# Designing a Minibinder Against the Holo-[Acyl-Carrier-Protein] Synthase of an Ignavibacteriota Bacterium

The binder covers a broad face of the target built mostly from β-strands. Much of that face is greasy, lined with valine, isoleucine, leucine and alanine, but serines run through it and a few acidic side chains sit around it. A short helical stretch adds a lysine at one edge. A binder therefore has to cover a largely hydrophobic sheet while coping with scattered polar and charged groups.

The target is holo-[acyl-carrier-protein] synthase, the enzyme that attaches the phosphopantetheine arm to acyl carrier protein. The sequence used here may be one domain of it. The binder is a 63-residue minibinder.

Target sequence: MVEGVGIDIIEVSRIQKSIEDYGELFKDKVFTREEKAYCSEKPFPYQHYAARFAAKEAFSKATGTGWNDTFSWQEVEVINEASGKPYLRLRGLALKNVGRKRVFLSLSHSGDYVAAVVVIEG

Starting binder sequence: GSKPVLIVKDKDAVDKLPEKELEELAELLINVAEMKIEVDEDGTKHLYVYTRDGRVVKFSQKP

Computed backbone of the complex, before any changes:
């Protein structure tokens, strides 16, 4: 059985600075339309943007391939269930890379930091 | 019951783990109840992952 694990811990302020410095260029590269809508509705949108960034980085690490070899940021989307529980919705090459394996996502935020853990198992 | 299991890993070295260790880590990480982040005075970041069955995994990243 092939499994992958990815972990990312990042500063919210790093993501805030990227958004402030590059605006829609950065946001359109990294986040889907639905993700932007979700994050922008929040009282503290940057922590939610950072959580999505970290989740996608953790996913990329879990696949073992990185972004430039197989798939784009837009193919990996963080969706929140009605309960608030996050999960990854995949499309395109990201979905093909995973195949029938299961993907688990865990997110946490504390102060200026967010952490994401992704597990791919099948 | 299970005992606390503290596993300390460099977060950037996880993809280099032997298959057996990676399978064990994955089993722990599919049952996450809570995660906590702590940062030391020297900038080292720690992620504590608490499993639903009471185990703990710790990841560390040096600055």
């Amino acid at each position: 059985m092939v499994e992958g694990v990815g972990i990312d811990i990042i500063e919210v302020s790093r993501i805030q600075k990227s958004i402030e410095d590059y605006g829609e260029l950065f946001k359109d590269k990294v986040f889907t339309r639905e993700e932007k809508a979700y994050c922008s509705e929040k009282p503290f949108p940057y922590q939610h943007y950072a959580a999505r960034f970290a989740a996608k980085e953790a996913f990329s690490k879990a696949t073992g391939t990185g972004w430039n070899d197989t798939f784009s940021w837009q193919e990996v989307e963080v969706i929140n269930e009605a309960s608030g529980k996050p999960y990854l919705r995949l499309r395109g090459l990201a979905l093909k890379n995973v195949g029938r394996k299961r993907v688990f996502l865990s997110l946490s935020h504390s102060g200026d930091y967010v952490a994401a853990v992704v597990v791919i198992e099948g | 019951g299970s005992k606390p299991v503290l596993i300390v890993k460099d977060k950037d070295a996880v993809d280099k783990l032997p298959e057996k260790e990676l399978e064990e880590l994955a089993e722990l990480l599919i049952n996450v109840a809570e995660m906590k982040i702590e940062v030391d005075e020297d900038g080292t970041k720690h992620l504590y992952v608490y499993t639903r069955d009471g185990r703990v995994v710790k990841f560390s990243q040096k600055p």

All structures, contacts and binding effects described here are computed, and none has been measured in the laboratory.

In the starting model, binder residues L22, L29 and I30 on the first helix lie against the target's V5, F104, V117 and V119. Binder strand residues M35, I37, V39, K45 and L47 cover the stretch from S106 to V117, along with I9 and E11. The loop before the helix, with K11, D12 and V14, sits near the target's V5, I7, I9 and K61. Each mutant below is compared with the working design, the best version reached by that point.

## I37->T

I37 sits on the binder's second strand, where it touches the target's S110, Y113, V114 and A115. The change swaps a greasy side chain for a smaller one carrying a hydroxyl. This mutant is predicted to bind worse, so the working design keeps I37. T37 reaches only Y113, and the nearby M35 loses its backbone hydrogen bond to S108. The likely reason is that threonine offers too little hydrophobic surface here.

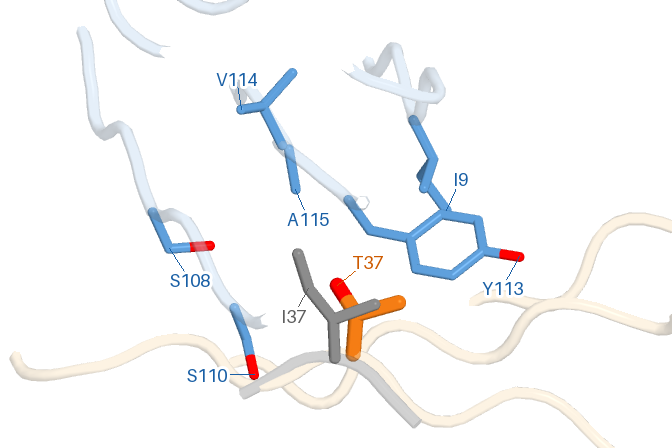
Close-up of I37->T, with the old side chain in gray, the new one in orange and target residues I9, S108, S110, Y113, V114 and A115 in blue. Throughout, dashed lines are the polar contacts of just the one model drawn; the text counts only contacts that most of the models share.

## V32->H and K45->H

Two histidines go in together. V32, in the loop after the helix, touches the target's S106. K45, on the third strand, lies against I9 and Y113 and forms a salt bridge with E11. Predicted binding is much weaker, and neither change is kept. Yet H32 still touches S106 and adds a hydrogen bond to it, H45 still covers I9 and Y113, and the binder's Q61 gains a hydrogen bond to the backbone of I9. Only the salt bridge to E11 is gone. The contacts do not explain so large a loss, and the pair cannot be separated.

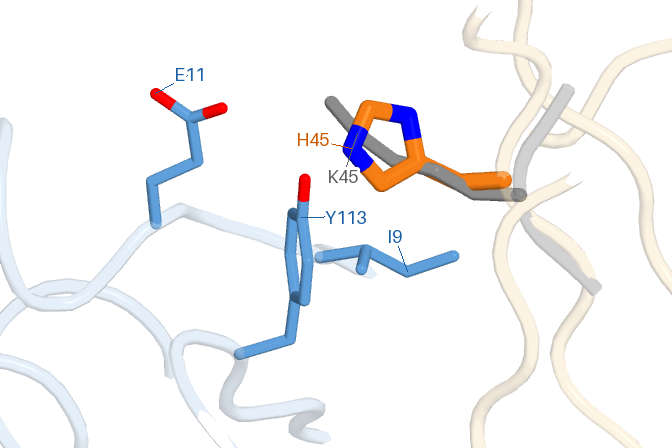
Close-up of K45->H beside target residues I9, E11 and Y113.

## K45->Q

Here K45 changes alone, from the same starting contacts: I9, Y113 and the salt bridge with E11. Glutamine is similar in length but has no charge. The predicted effect is close to neutral, and the working design stays as it is. Q45 still covers I9 and Y113, while the binder's K11 picks up a salt bridge with the target's D8, which may offset the lost one. Losing the lysine's charge is therefore unlikely, by itself, to account for the poor result of the double histidine mutant.

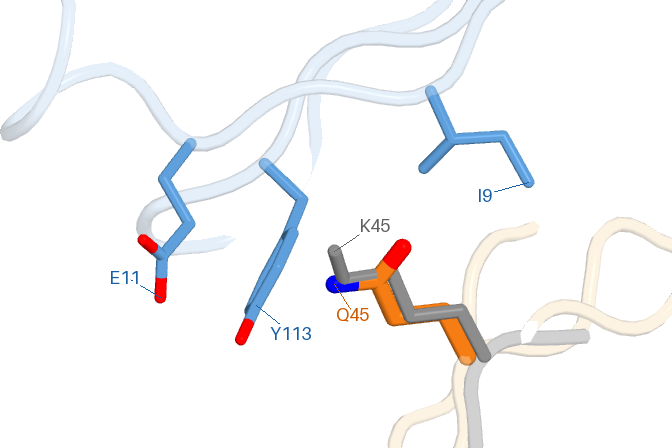
Close-up of K45->Q beside target residues I9, E11 and Y113.

## L47->Q

L47 is K45's neighbor but one on the third strand, and it rests against the target's A115. The change puts a polar amide in place of a greasy side chain. It is predicted to weaken binding greatly, and L47 stays. The model no longer settles on a trustworthy placement, so there are no new contacts to interpret. A plausible reason is that glutamine is too polar for this hydrophobic spot.

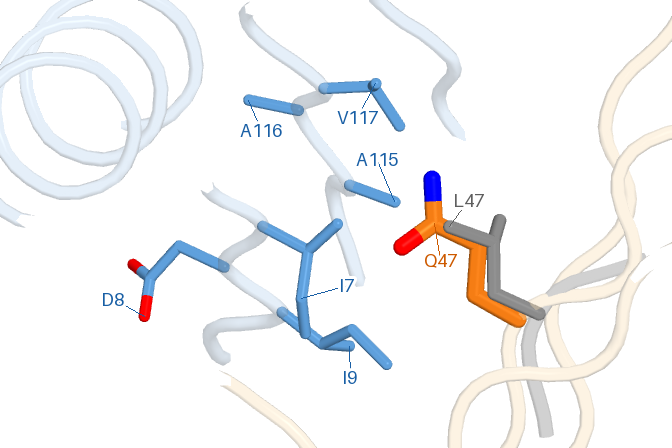
Close-up of L47->Q near target residues I7, D8, I9, A115, A116 and V117.

## V32->I and L47->P

This mutant lengthens V32, which touches S106, and replaces L47, which touches A115, with proline. The pair is predicted to bind much worse, and the working design is unchanged. Again the model gives no reliable placement for either new residue. Proline fits poorly inside a β-strand because it lacks a backbone N–H, which may contribute, but the result belongs to both changes together.

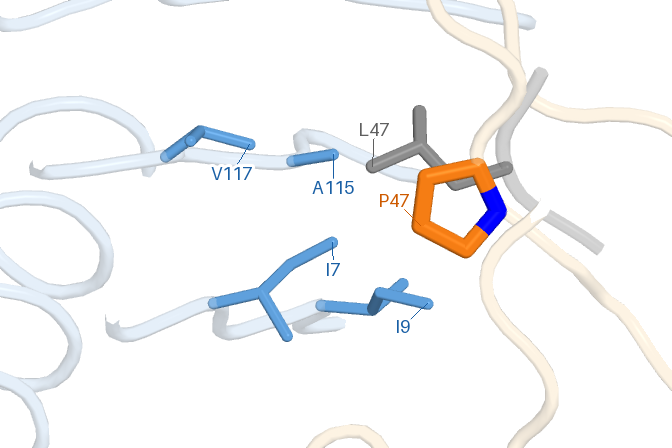
Close-up of L47->P near target residues I7, I9, A115 and V117.

## D12->W

D12, in the loop before the helix, makes a salt bridge with the target's K61. The change trades its negative charge for a large aromatic ring. Predicted binding falls sharply, and D12 is retained. W12 only grazes K61. The simplest inference is that the lysine loses its charge partner and the ring does not make up for it.

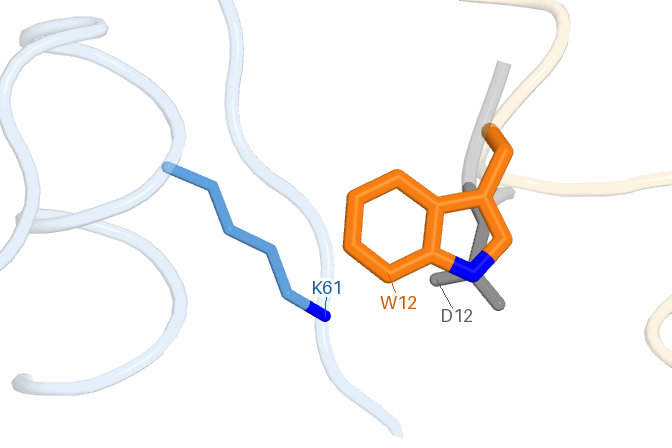
Close-up of D12->W beside target residue K61.

## I30->F and M35->L

I30 on the helix touches the target's F104 and V119. M35 on the second strand covers S106, L107, S108 and V117, and its backbone hydrogen-bonds to S108. Both side chains stay hydrophobic in this mutant but change shape. The predicted effect is strongly negative, so both original residues remain. The model has no dependable placement for the new side chains, and nothing shows which change does the damage.

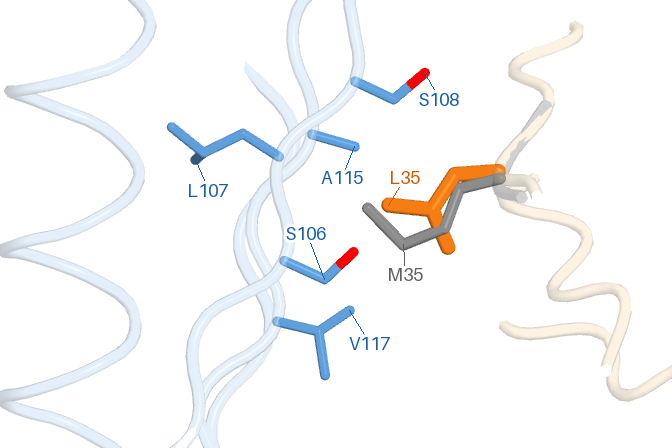
Close-up of M35->L near target residues S106, L107, S108, A115 and V117.

## I37->L

Position 37 changes again, this time to another greasy residue. I37 still touches S110, Y113, V114 and A115 in the working design. With leucine, the design is predicted to bind worse, and I37 is kept. L37 touches I9 and Y113 but no longer S110, V114 or A115, and K45 loses its salt bridge with E11. Since isoleucine and leucine are about equally greasy, side-chain shape probably matters here as well as hydrophobicity.

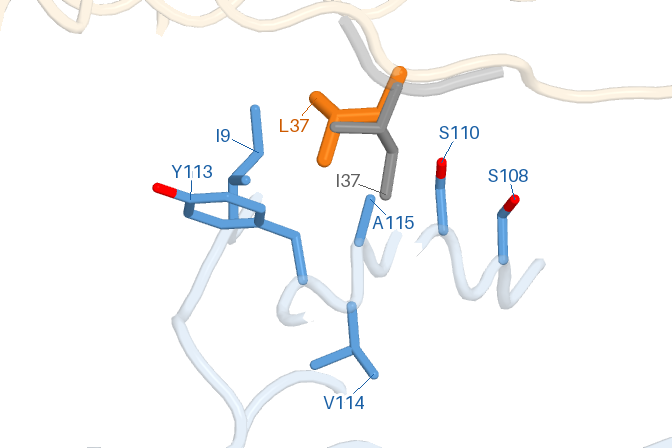
Close-up of I37->L near target residues I9, S108, S110, Y113, V114 and A115.

## K11->I

K11, in the loop before the helix, lies against the target's I7 and I9, with its positive charge close to that of K61. Isoleucine removes the charge. This change is predicted to strengthen binding, and I11 enters the working design. I11 keeps the contacts with I7 and I9. The gain probably comes from ending the repulsion with K61 and setting a greasier side chain against two isoleucines.

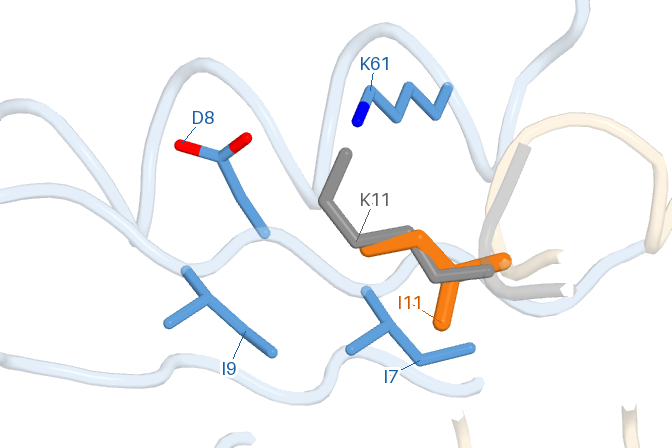
Close-up of K11->I near target residues I7, D8, I9 and K61.

## H46->K

H46 lies between K45 and L47 on the third strand and has no lasting contact with the target. Changing it to lysine leaves predicted binding essentially where it was, and H46 stays. K46 makes only a glancing contact with I9. A residue that does so little at the interface has little to lose, which fits the flat result.

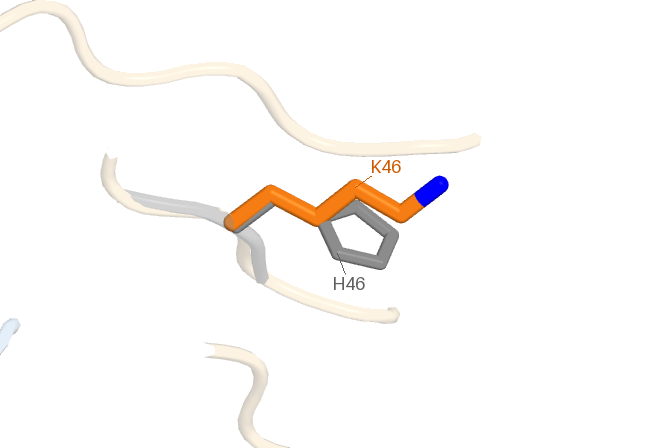
Close-up of H46->K, where no target residue lies close enough to be drawn.

## I11->V and D15->N

I11, now part of the working design, touches the target's I7 and I9. D15, further along the same loop, makes no lasting contact. The mutant shortens the first side chain and swaps the second one's charge for an amide. Predicted binding is stronger, and both changes are carried forward.

V11 keeps I7 but gives up I9. N15 now touches G4, and its side chain hydrogen-bonds to the backbone of V5 and K61. Elsewhere, V14 reaches I7, L29 reaches V5, and the side chain of Q61 hydrogen-bonds to the backbone of I9, while I37 loses S110. The new hydrogen bonds from N15 are a likely source of the gain, though the two changes are not tested apart.

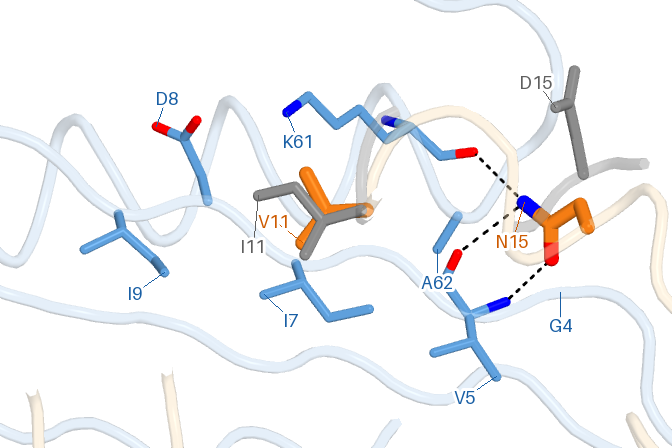
Close-up of I11->V and D15->N near target residues G4, V5, I7, D8, I9, K61 and A62.

## L29->I and I30->L

These helix neighbors exchange identities. L29 touches the target's V5, V117 and V119, and I30 touches F104 and V119. The swap is predicted to improve binding, and the working design now carries I29 and L30. I29 keeps V117 and V119 but not V5, and L30 keeps only F104. Fewer listed contacts accompany a better prediction, so the contacts do not explain it. A better fit of the two shapes is possible, but the credit stays with the pair.

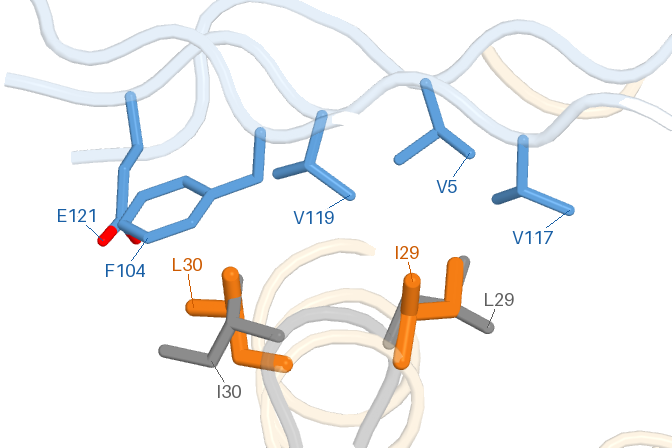
Close-up of L29->I and I30->L near target residues V5, F104, V117, V119 and E121.

## V11->T

V11 touches the target's I7. Threonine is nearly the same size but replaces a methyl group with a hydroxyl. The mutant is predicted to bind worse, and V11 stays. T11 still touches I7, so the contact survives while its character changes. The polar hydroxyl is probably a poorer match for a greasy isoleucine.

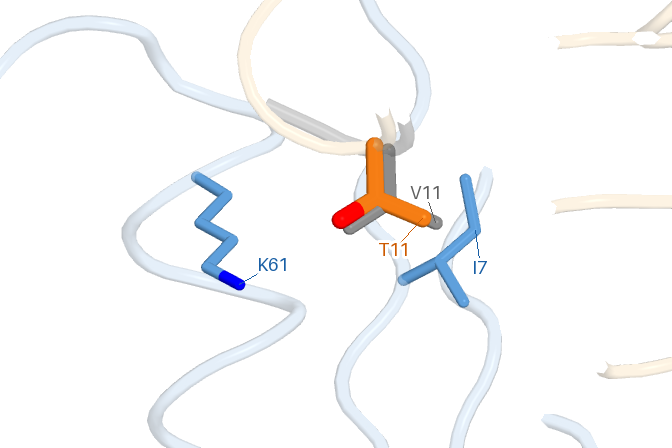
Close-up of V11->T near target residues I7 and K61.

## L22->F and E23->V

L22, on the helix, touches the target's V2 and V5 in the working design, and E23 beside it touches V2. The mutant enlarges the first and removes the charge of the second. Predicted binding is weaker, and neither change is adopted. F22 spreads over V2, E3, G4 and V5, but V23 has no lasting contact and N15 loses G4. The larger ring may be crowding its surroundings, although E23->V could also be responsible.

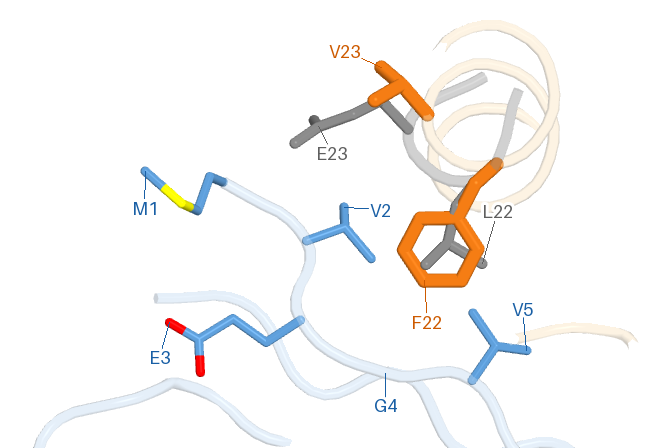
Close-up of L22->F and E23->V near target residues M1, V2, E3, G4 and V5.

## L22->Y

Position 22 now changes alone, with L22 again touching V2 and V5. Tyrosine brings a large ring with a hydroxyl. The change is predicted to weaken binding severely, and L22 remains. Y22 touches V2, G4 and V5, and its side chain hydrogen-bonds to the backbone of G4 and V5. Meanwhile N15 loses G4 and E23 loses V2. The bulkier side chain seems to gain its own contacts at its neighbors' expense.

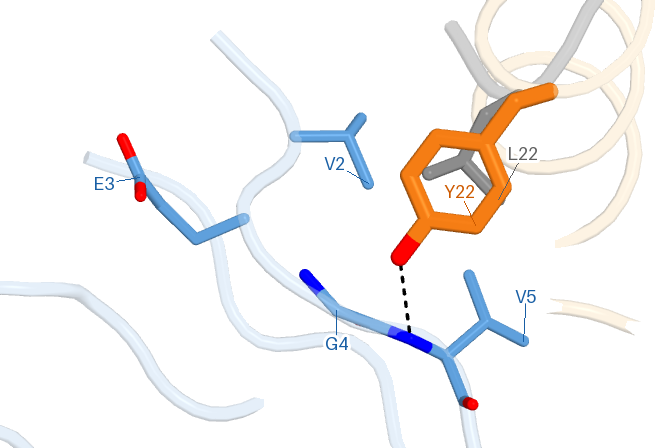
Close-up of L22->Y near target residues V2, E3, G4 and V5.

## M35->W and L47->Y

Two large aromatics go onto neighboring strands. M35 covers S106, L107, S108 and V117 and hydrogen-bonds to S108 through its backbone, while L47 touches A115. The pair is predicted to bind far worse, and the working design keeps both residues. W35 touches S108, H109 and S110, and Y47 touches I9, S108, A115 and V117. Each also hydrogen-bonds to S108. In exchange, V14 loses I7, and I37 loses V114 and A115. The added bulk probably disturbs the surrounding fit, but the two changes cannot be judged separately.

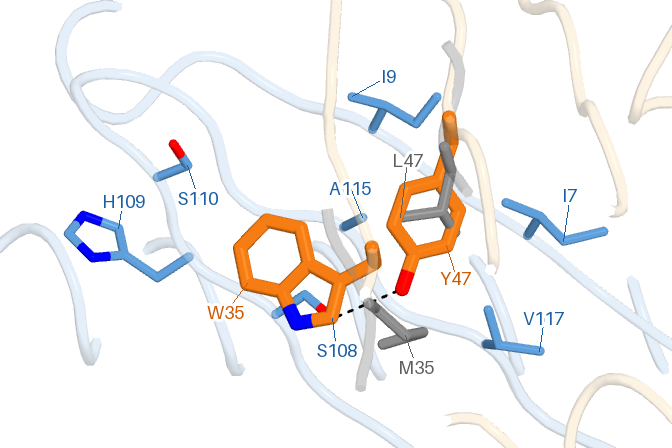
Close-up of M35->W and L47->Y near target residues I7, I9, S108, H109, S110, A115 and V117.

## V32->R

In the working design, V32 makes only light contact with the target's S106. Arginine is much longer and positively charged. The predicted effect is negative, and V32 stays. R32 touches S106 more fully and hydrogen-bonds to it, so the contacts at this position improve while the prediction worsens. They offer no explanation for the loss.

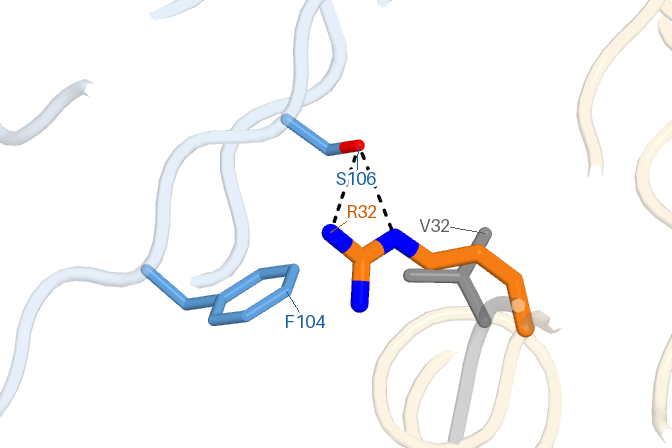
Close-up of V32->R near target residues F104 and S106.

## The final design

The best design differs from the start by K11->V, D15->N, L29->I and I30->L. It is predicted to bind much better than the starting design, and its interface is modelled with confidence.

Final binder sequence: GSKPVLIVKDVDAVNKLPEKELEELAELILNVAEMKIEVDEDGTKHLYVYTRDGRVVKFSQKP

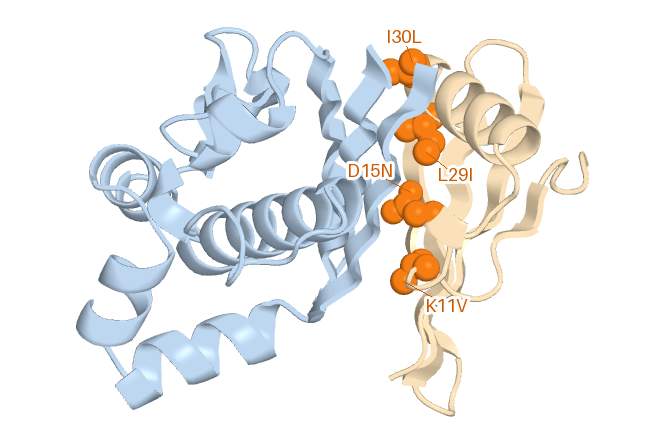
The whole final complex, with the target in pale blue, the binder in pale orange and the side chains that differ from the start as orange spheres.

## What this target wants from a binder

The predictions favor a small, greasy side chain at binder position 11, facing the target's I7. Isoleucine improves on lysine, and threonine falls short of valine. Next to it, D12 is worth keeping as the charge partner of K61. Asparagine at position 15 looks useful for its hydrogen bonds to the backbone of V5 and K61, but it arrived together with I11->V.

On the helix, leucine at position 22 suits V2 and V5. Tyrosine there is strongly disfavored, and phenylalanine did poorly alongside E23->V. I29 and L30 are favored as a pair against V117, V119 and F104.

On the strands, isoleucine at 37 is preferred to both threonine and leucine, so this position seems to need both greasiness and the right shape. L47 should stay hydrophobic against A115: glutamine alone is predicted to be very costly, and proline and tyrosine each failed in company. M35 is best left alone, with the caution that both of its replacements were tested alongside other changes.

Some positions look more forgiving. K45 can lose its charge at little predicted cost, so its salt bridge with E11 appears dispensable, and H46 tolerates lysine. V32 is less free than its light contact suggests, since arginine there is predicted to hurt.

The broader lesson is that more contacts do not guarantee a better prediction. Larger or more polar side chains at 22 and 32 gained contacts and still lost ground. The predictions favor modest, well-fitted hydrophobic residues across the sheet, with polar groups placed where they meet a specific partner.